Substitutions in a minibinder against an Acetobacteraceae metal-binding protein

The target is a metal-binding protein from Acetobacteraceae, or possibly one domain of it.

Target sequence: MPSTPSRILPLLSICSTCRISPTPVTLTPTEGEKLYTALQDHLKTLKPSCHLQAVKCLGVCNTGCSASISMRGKWSYLLGRLKVSLAEDLLTYADLYAHSKTGLVLPSKRPASLKDMVLGRIPPYPPEEKTPDYFTS

Starting binder: SERERFIRMLKMLLRMFREMLRRLEEEGREETRVLRKKLRSLIMETELLIIMAFEGEVSESDVRGFMRMIADLQ

Structure prediction before any mutation:
Amino acid sequence: MPSTPSRILPLLSICSTCRISPTPVTLTPTEGEKLYTALQDHLKTLKPSCHLQAVKCLGVCNTGCSASISMRGKWSYLLGRLKVSLAEDLLTYADLYAHSKTGLVLPSKRPASLKDMVLGRIPPYPPEEKTPDYFTS
Amino acid sequence: SERERFIRMLKMLLRMFREMLRRLEEEGREETRVLRKKLRSLIMETELLIIMAFEGEVSESDVRGFMRMIADLQ
């Protein structure tokens, strides 16, 4: 049986305090907190696809629930337009990310519900020693 | 190398798709709205494929999906 002695998992960070709209003060859990809890619950019953953490703010409060996914040596993504009902699809995406050498996941391979979630990409850290000339002829 | 040739082909296709989109957007006709959307998706897919190809991460499934997107243009 092949051993995978330390499959390092990506880190999925969920904004737990970001408010999506002018929400009345009567809401105790934020949408981000609800998303975090839903993700925790799914991870209890599924093979883990990521480490999960809550963060206070990712700076994109106007885009709906937000998250980030990162892993050493891979591109990182800032994600928005999320909602609690997308928790399972987000974990499917996290699995695709984990299996991607670069962290890039083709838009056509993402769950269809998540096609508009990407707000931006951040280059890998640490930087590549030699940056390829991706787009000049 | 085969990888270098593949990357050159993707870059050539990317230039072609971008020029096609530029022309269609200049005209802005309603009957090309769906085609313009498909081209934007294809351009994004091509850009990521180039980056992935430099890292040797492009599978046959990725290529087949890409070819289906091209075939879906009208």
């Amino acid at each position: 049986m092949p051993s995978t002695p330390s499959r390092i998992l990506p880190l999925l960070s969920i904004c737990s305090t970001c408010r999506i709209s002018p929400t009345p003060v009567t809401l105790t859990p934020t949408e981000g907190e609800k998303l975090y809890t839903a993700l925790q619950d799914h991870l209890k019953t599924l093979k883990p696809s990521c480490h999960l953490q809550a963060v206070k703010c990712l700076g994109v409060c106007n885009t709906g629930c937000s998250a980030s996914i990162s892993m050493r040596g891979k591109w990182s993504y800032l994600l928005g337009r999320l909602k609690v009902s997308l928790a399972e699809d987000l974990l499917t995406y996290a699995d695709l990310y984990a299996h991607s050498k670069t962290g890039l996941v083709l838009p056509s391979k993402r769950p269809a519900s998540l096609k508009d979630m990407v707000l931006g990409r951040i280059p890998p850290y640490p930087p590549e020693e030699k940056t390829p000339d991706y787009f000049t002829s | 190398s085969e990888r270098e040739r593949f990357i050159r082909m993707l870059k050539m296709l990317l230039r072609m798709f971008r020029e096609m989109l530029r022309r269609l957007e200049e005209e802005g006709r309603e009957e090309t709205r769906v085609l313009r959307k498909k081209l934007r998706s294809l351009i994004m897919e091509t850009e990521l494929l180039i980056i992935m190809a430099f890292e040797g991460e492009v599978s046959e499934s990725d290529v087949r999906g890409f070819m289906r997107m091209i075939a879906d243009l009208q």

Nothing here is measured in a lab: the structures and the effects on binding are all computer predictions.

The first mutant is K11->R, in the binder's first helix, where lysine lies against target F135 and hydrogen bonds to the T136 backbone. It ranks level with the start, which remains the reference (the best design so far). Arginine adds backbone hydrogen bonds to target D133 and Y134, yet either long, positive side chain seems to serve.

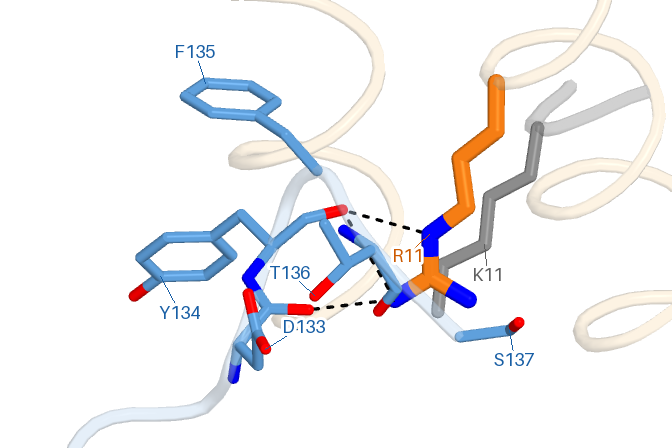
K11->R beside target D133 to S137, with the old side chain gray, the new one orange and target residues blue. Here and below, any dashes link polar atoms that lie close in one sampled model; only those that persist from model to model count as bonds in the text.

Next, K11->R is paired with S41->T in the second helix, where serine has no lasting target contact. The pair is predicted to strengthen binding and becomes the reference. T41 meets target P107, while binder E47 gains a salt bridge to target R121 and binder I51 reaches target W75. Since arginine alone makes no difference, threonine's extra methyl against the proline ring probably supplies the gain.

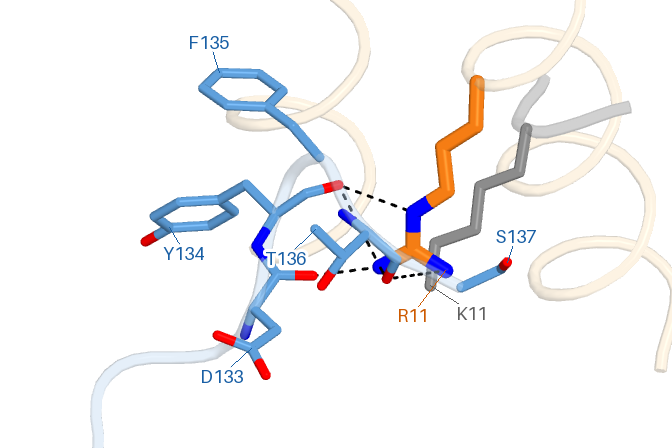
The K11->R part of the pair, with target D133 to S137.

I51->L alters a second-helix residue nestled among target W75, L104, Y134 and F135. This mutant ranks lower. Leucine keeps W75 and L104 but loses the other two rings, and binder R11 gives up part of its hold. The site apparently needs isoleucine's branching as well as its hydrophobicity.

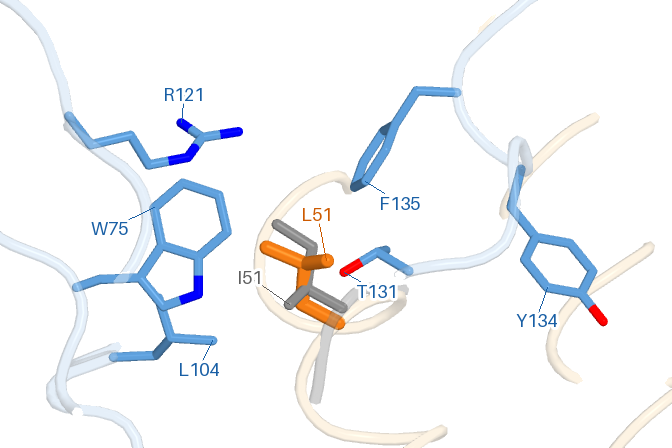
I51->L among target W75, L104, Y134 and F135.

R11->E reverses the charge of the side chain that bonds to the target backbone at D133, Y134 and T136. Predicted binding weakens. Glutamate holds no steady contact, and binder L14 and E47 lose target F135. A carboxylate cannot donate hydrogen bonds to backbone carbonyls, which likely explains the loss.

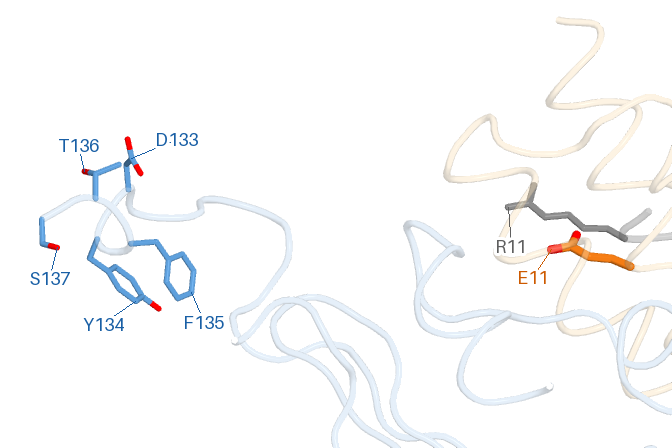
R11->E near target D133 to S137.

R11->K comes with L48->D, which replaces a second-helix leucine touching target L104, L106 and R121. The result is a far poorer predicted binder. K11 keeps only the T136 backbone bond. D48 retains L104 and forms a salt bridge with R121 but loses L106, and binder T41 and M44 leave target P107. Lysine served earlier, so suspicion falls on aspartate, perhaps too short to place its charge comfortably, though it is not tested alone.

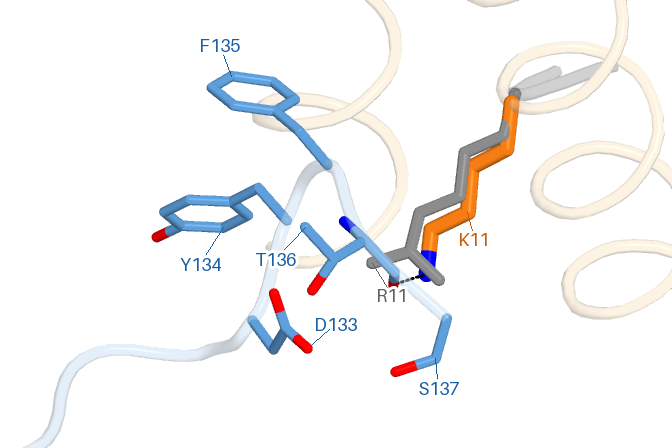
The R11->K part of the pair, with target D133 to S137.

E45->S shortens a second-helix glutamate that rests on target L106 and hydrogen bonds to both the backbone and side chain of S108. It ranks below the reference. Serine only grazes target L106 and P107, and presumably lacks the reach for those bonds.

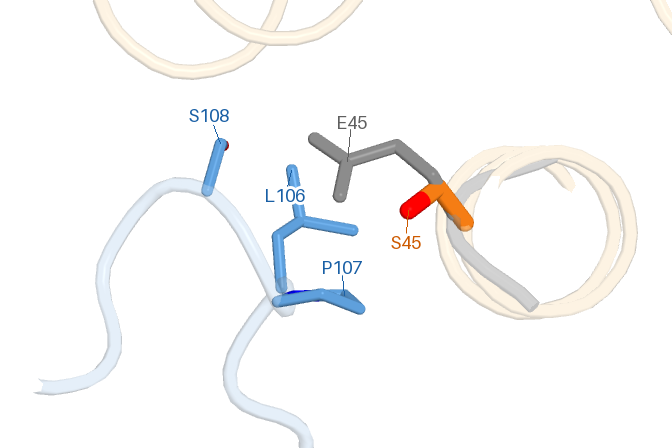
E45->S beside target L106, P107 and S108.

With L49->R, a second-helix leucine lying against target L106 becomes charged. Predicted binding is much weaker, and the binder has no reliable placement on the target. That leaves the cause uncertain, but a long, charged side chain is a plausible misfit in a hydrophobic contact.

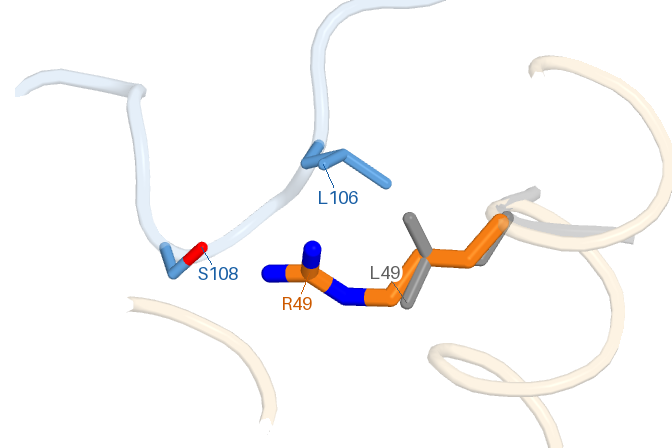
L49->R with target L106 and S108.

R11->W puts a large ring in place of the arginine that grips target D133 to T136. The mutant is a poorer predicted binder. Tryptophan finds no stable partner, and binder I50 and I51 lose target F135. Bulk seems no replacement for a flexible hydrogen bond donor.

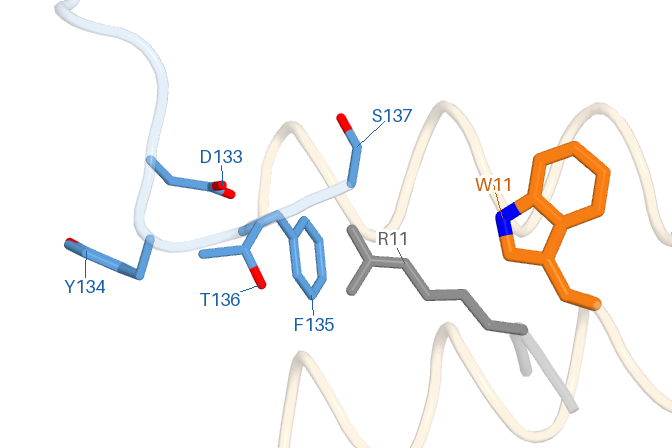
R11->W near target D133 to S137.

E45->K flips the charge of the glutamate bonded to target S108. It ranks far lower, with no trustworthy bound arrangement. Lysine cannot accept hydrogen bonds as glutamate does, and repulsion from nearby target K109 may explain why it fares worse than serine.

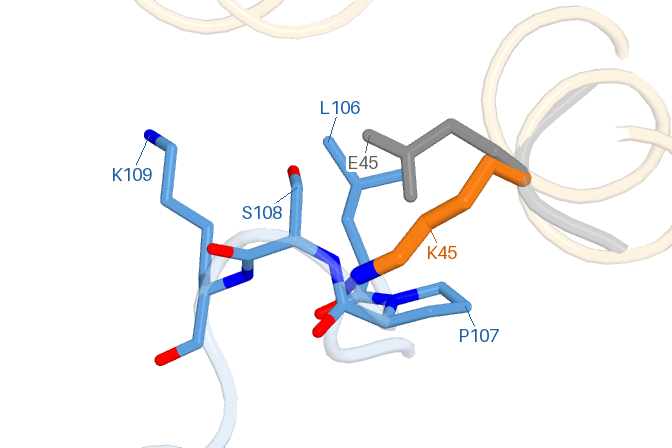
E45->K laid onto the earlier design's pose, with target L106 to K109.

M44->F enlarges a second-helix residue in contact with target P107 and V118. This is predicted to weaken binding. Phenylalanine keeps both neighbors and adds target R121, so the contacts do not explain the drop. A rigid ring may simply fit less well than a flexible chain.

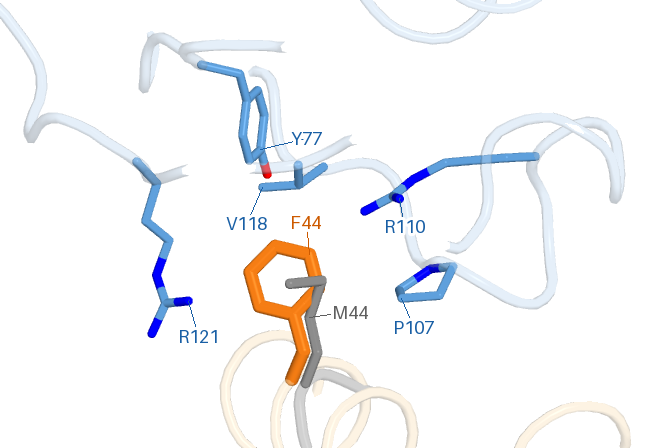
M44->F among target P107, R110, V118 and R121.

K37->I removes a second-helix lysine's salt bridge with target D116. The ranking holds steady, and the reference stays. Isoleucine still touches D116, and binder R40 takes over the salt bridge, which may compensate.

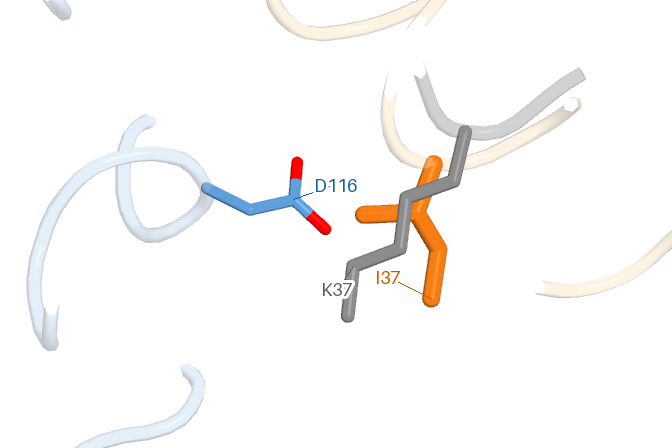
K37->I beside target D116.

K37->L replaces the same partner of target D116 with leucine. Predicted binding is essentially unchanged, so K37 is kept. Leucine only brushes D116 and no replacement bridge appears, suggesting that this charge pair contributes little.

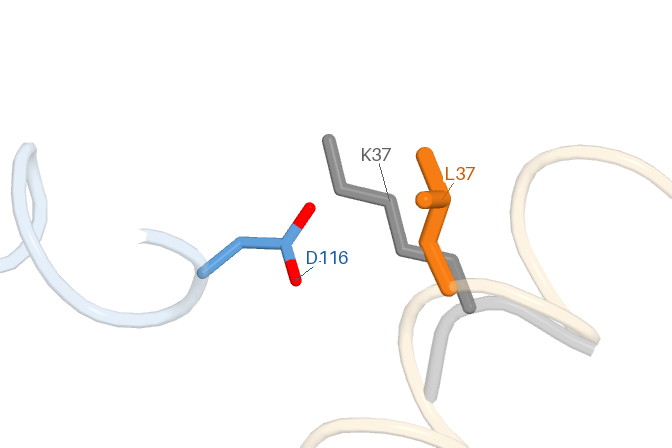
K37->L beside target D116.

E57->Q neutralizes a binder loop residue that hydrogen bonds to target T102 and the K101 backbone. It ranks alongside the reference and is not adopted. Glutamine stays against K101 without those bonds, so they appear dispensable.

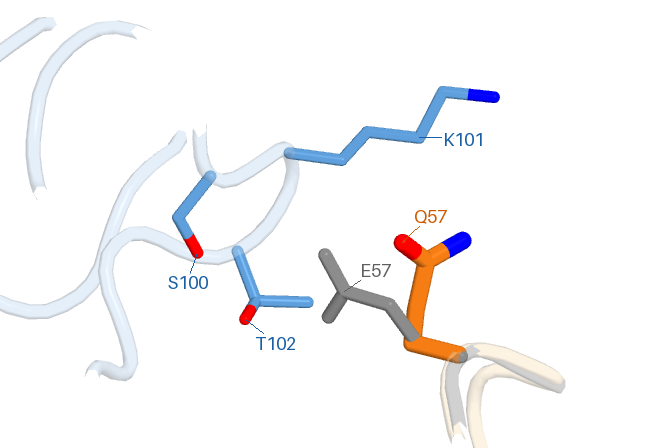
E57->Q with target S100, K101 and T102.

M44->E puts an acid where methionine touches target P107 and V118. This mutant is a better predicted binder and becomes the reference. Glutamate gives up V118 but keeps P107 and forms a salt bridge with target R110. Its carbon stem can still lie against the proline, while its tip likely supplies a charge match that neither methionine nor phenylalanine offers.

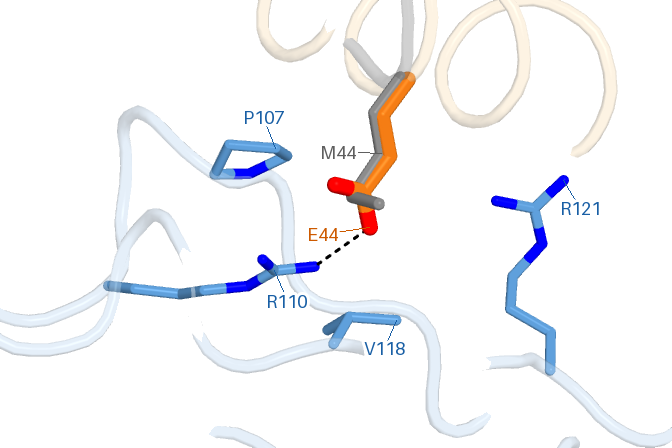
M44->E among target P107, R110, V118 and R121.

R11->I and K37->R together replace the arginine spanning target D133 to S137 and the lysine paired with target D116. The double mutant ranks lower. I11 makes no lasting contact, binder L14 and E47 lose target F135, and R37 touches D116 without a salt bridge. Earlier results point toward the loss of R11, but this mutant cannot separate the two effects.

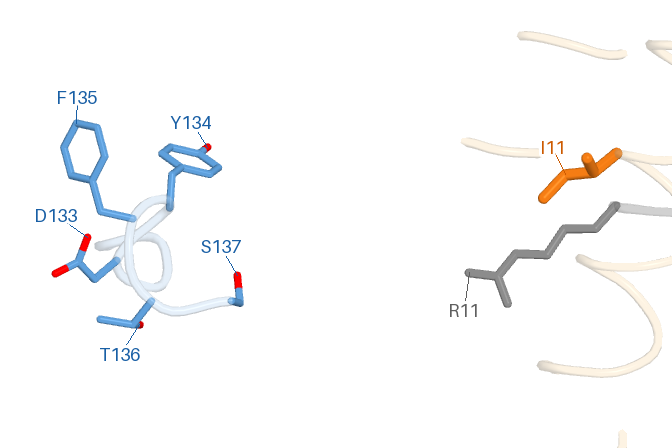
The R11->I part of the pair, with target D133 to S137.

F54->L and E55->P change the end of the second helix, where F54 meets target P132 and Y134, and E55 touches target T102 near the like-charged E128. Together they are predicted to weaken binding. Neither new residue keeps a target contact, and binder M52 loses target L104. The missing ring, a helix distorted by proline, or both could be responsible.

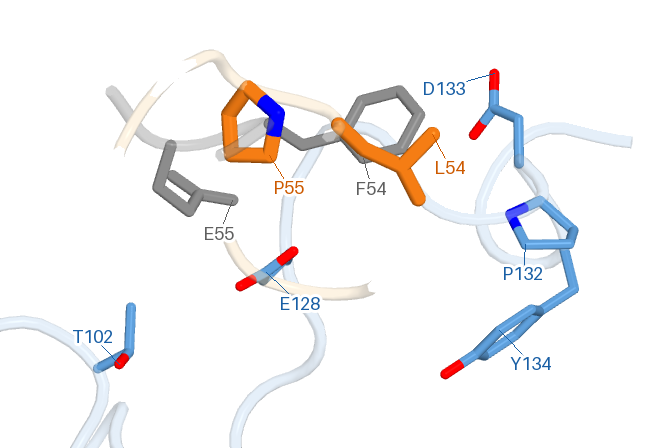
F54->L and E55->P with target T102, E128, P132 and Y134.

L48->E replaces the leucine touching target L104, L106 and R121. It ranks higher and is carried forward as the reference. Glutamate loses L106 but keeps L104, hydrogen bonds to target Y77, and forms salt bridges with target R110 and R121. Being one carbon longer than aspartate probably lets it reach these polar partners, although the aspartate mutant also differed at positions 11 and 44.

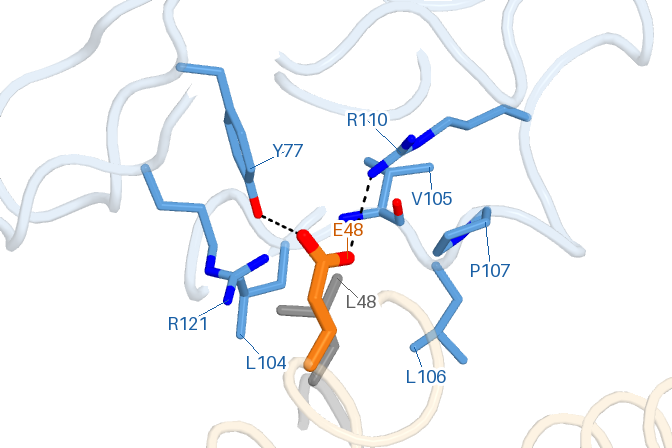
L48->E among target Y77, L104, L106, R110 and R121.

R8->H changes a first-helix residue with no regular target contact. It is neither a better nor a poorer predicted binder, and R8 stays. Histidine also makes no steady contact, as expected away from the interface.

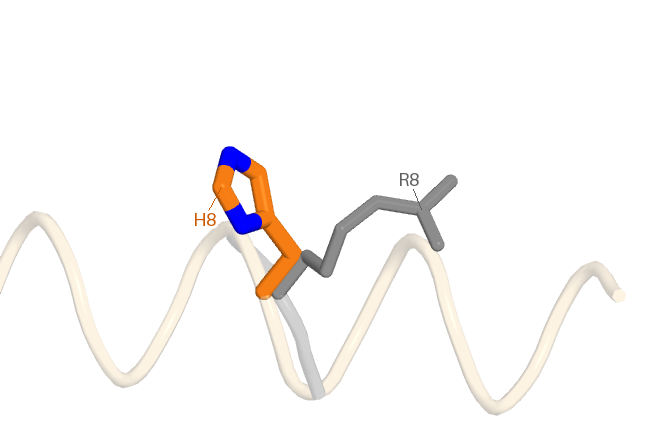
R8->H, with no target residue close enough to be drawn.

E57->D shortens the loop glutamate, which by now only skims target K101 and T102. The ranking is about the same, leaving the reference in place. Aspartate rests against K101, and this edge position again looks tolerant.

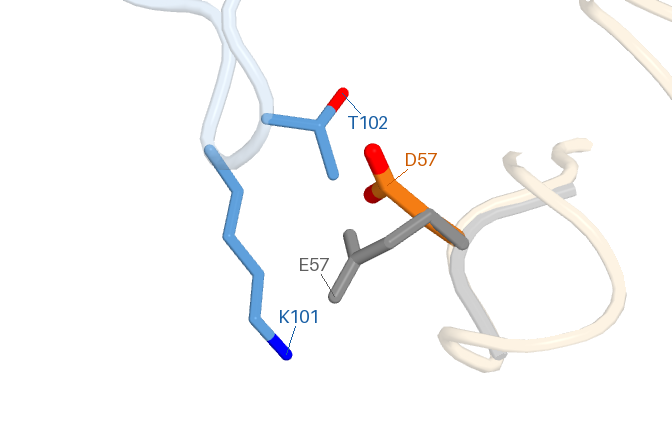
E57->D with target K101 and T102.

The best design carries K11->R, S41->T, M44->E and L48->E. It ranks far above the start, and its interface is predicted with confidence.

Final binder: SERERFIRMLRMLLRMFREMLRRLEEEGREETRVLRKKLRTLIEETEELIIMAFEGEVSESDVRGFMRMIADLQ

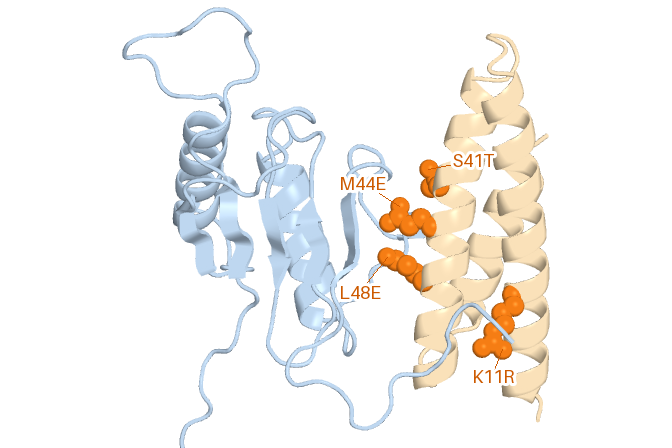
The final complex, with the target pale blue, the binder pale orange and side chains that differ from the start as orange spheres.

For this target, the predictions favor a second helix that combines hydrophobic contacts with well-placed acids. Glutamates at binder positions 44 and 48 meet target R110, with E48 also reaching Y77 and sharing R121 with binder E47. Binder E45 supplies the hydrogen bonds to target S108, and threonine at 41 suits target P107. The hydrophobic side relies on binder L49 against target L106 and binder I51 among target W75, L104, Y134 and F135. Binder L14, I50, M52 and F54 surround these contacts, though none is tested alone. Position 11 favors a long, positive donor, arginine or lysine, for the target backbone near T136.

The predictions disfavor serine and especially lysine at binder position 45, arginine at 49, leucine at 51, phenylalanine at 44, and glutamate or tryptophan at 11. Isoleucine at 11, aspartate at 48, leucine at 54 and proline at 55 are suspect, but appear only in double mutants. Binder positions 8, 37 and 57 tolerate the substitutions tried on their own, with no predicted gain.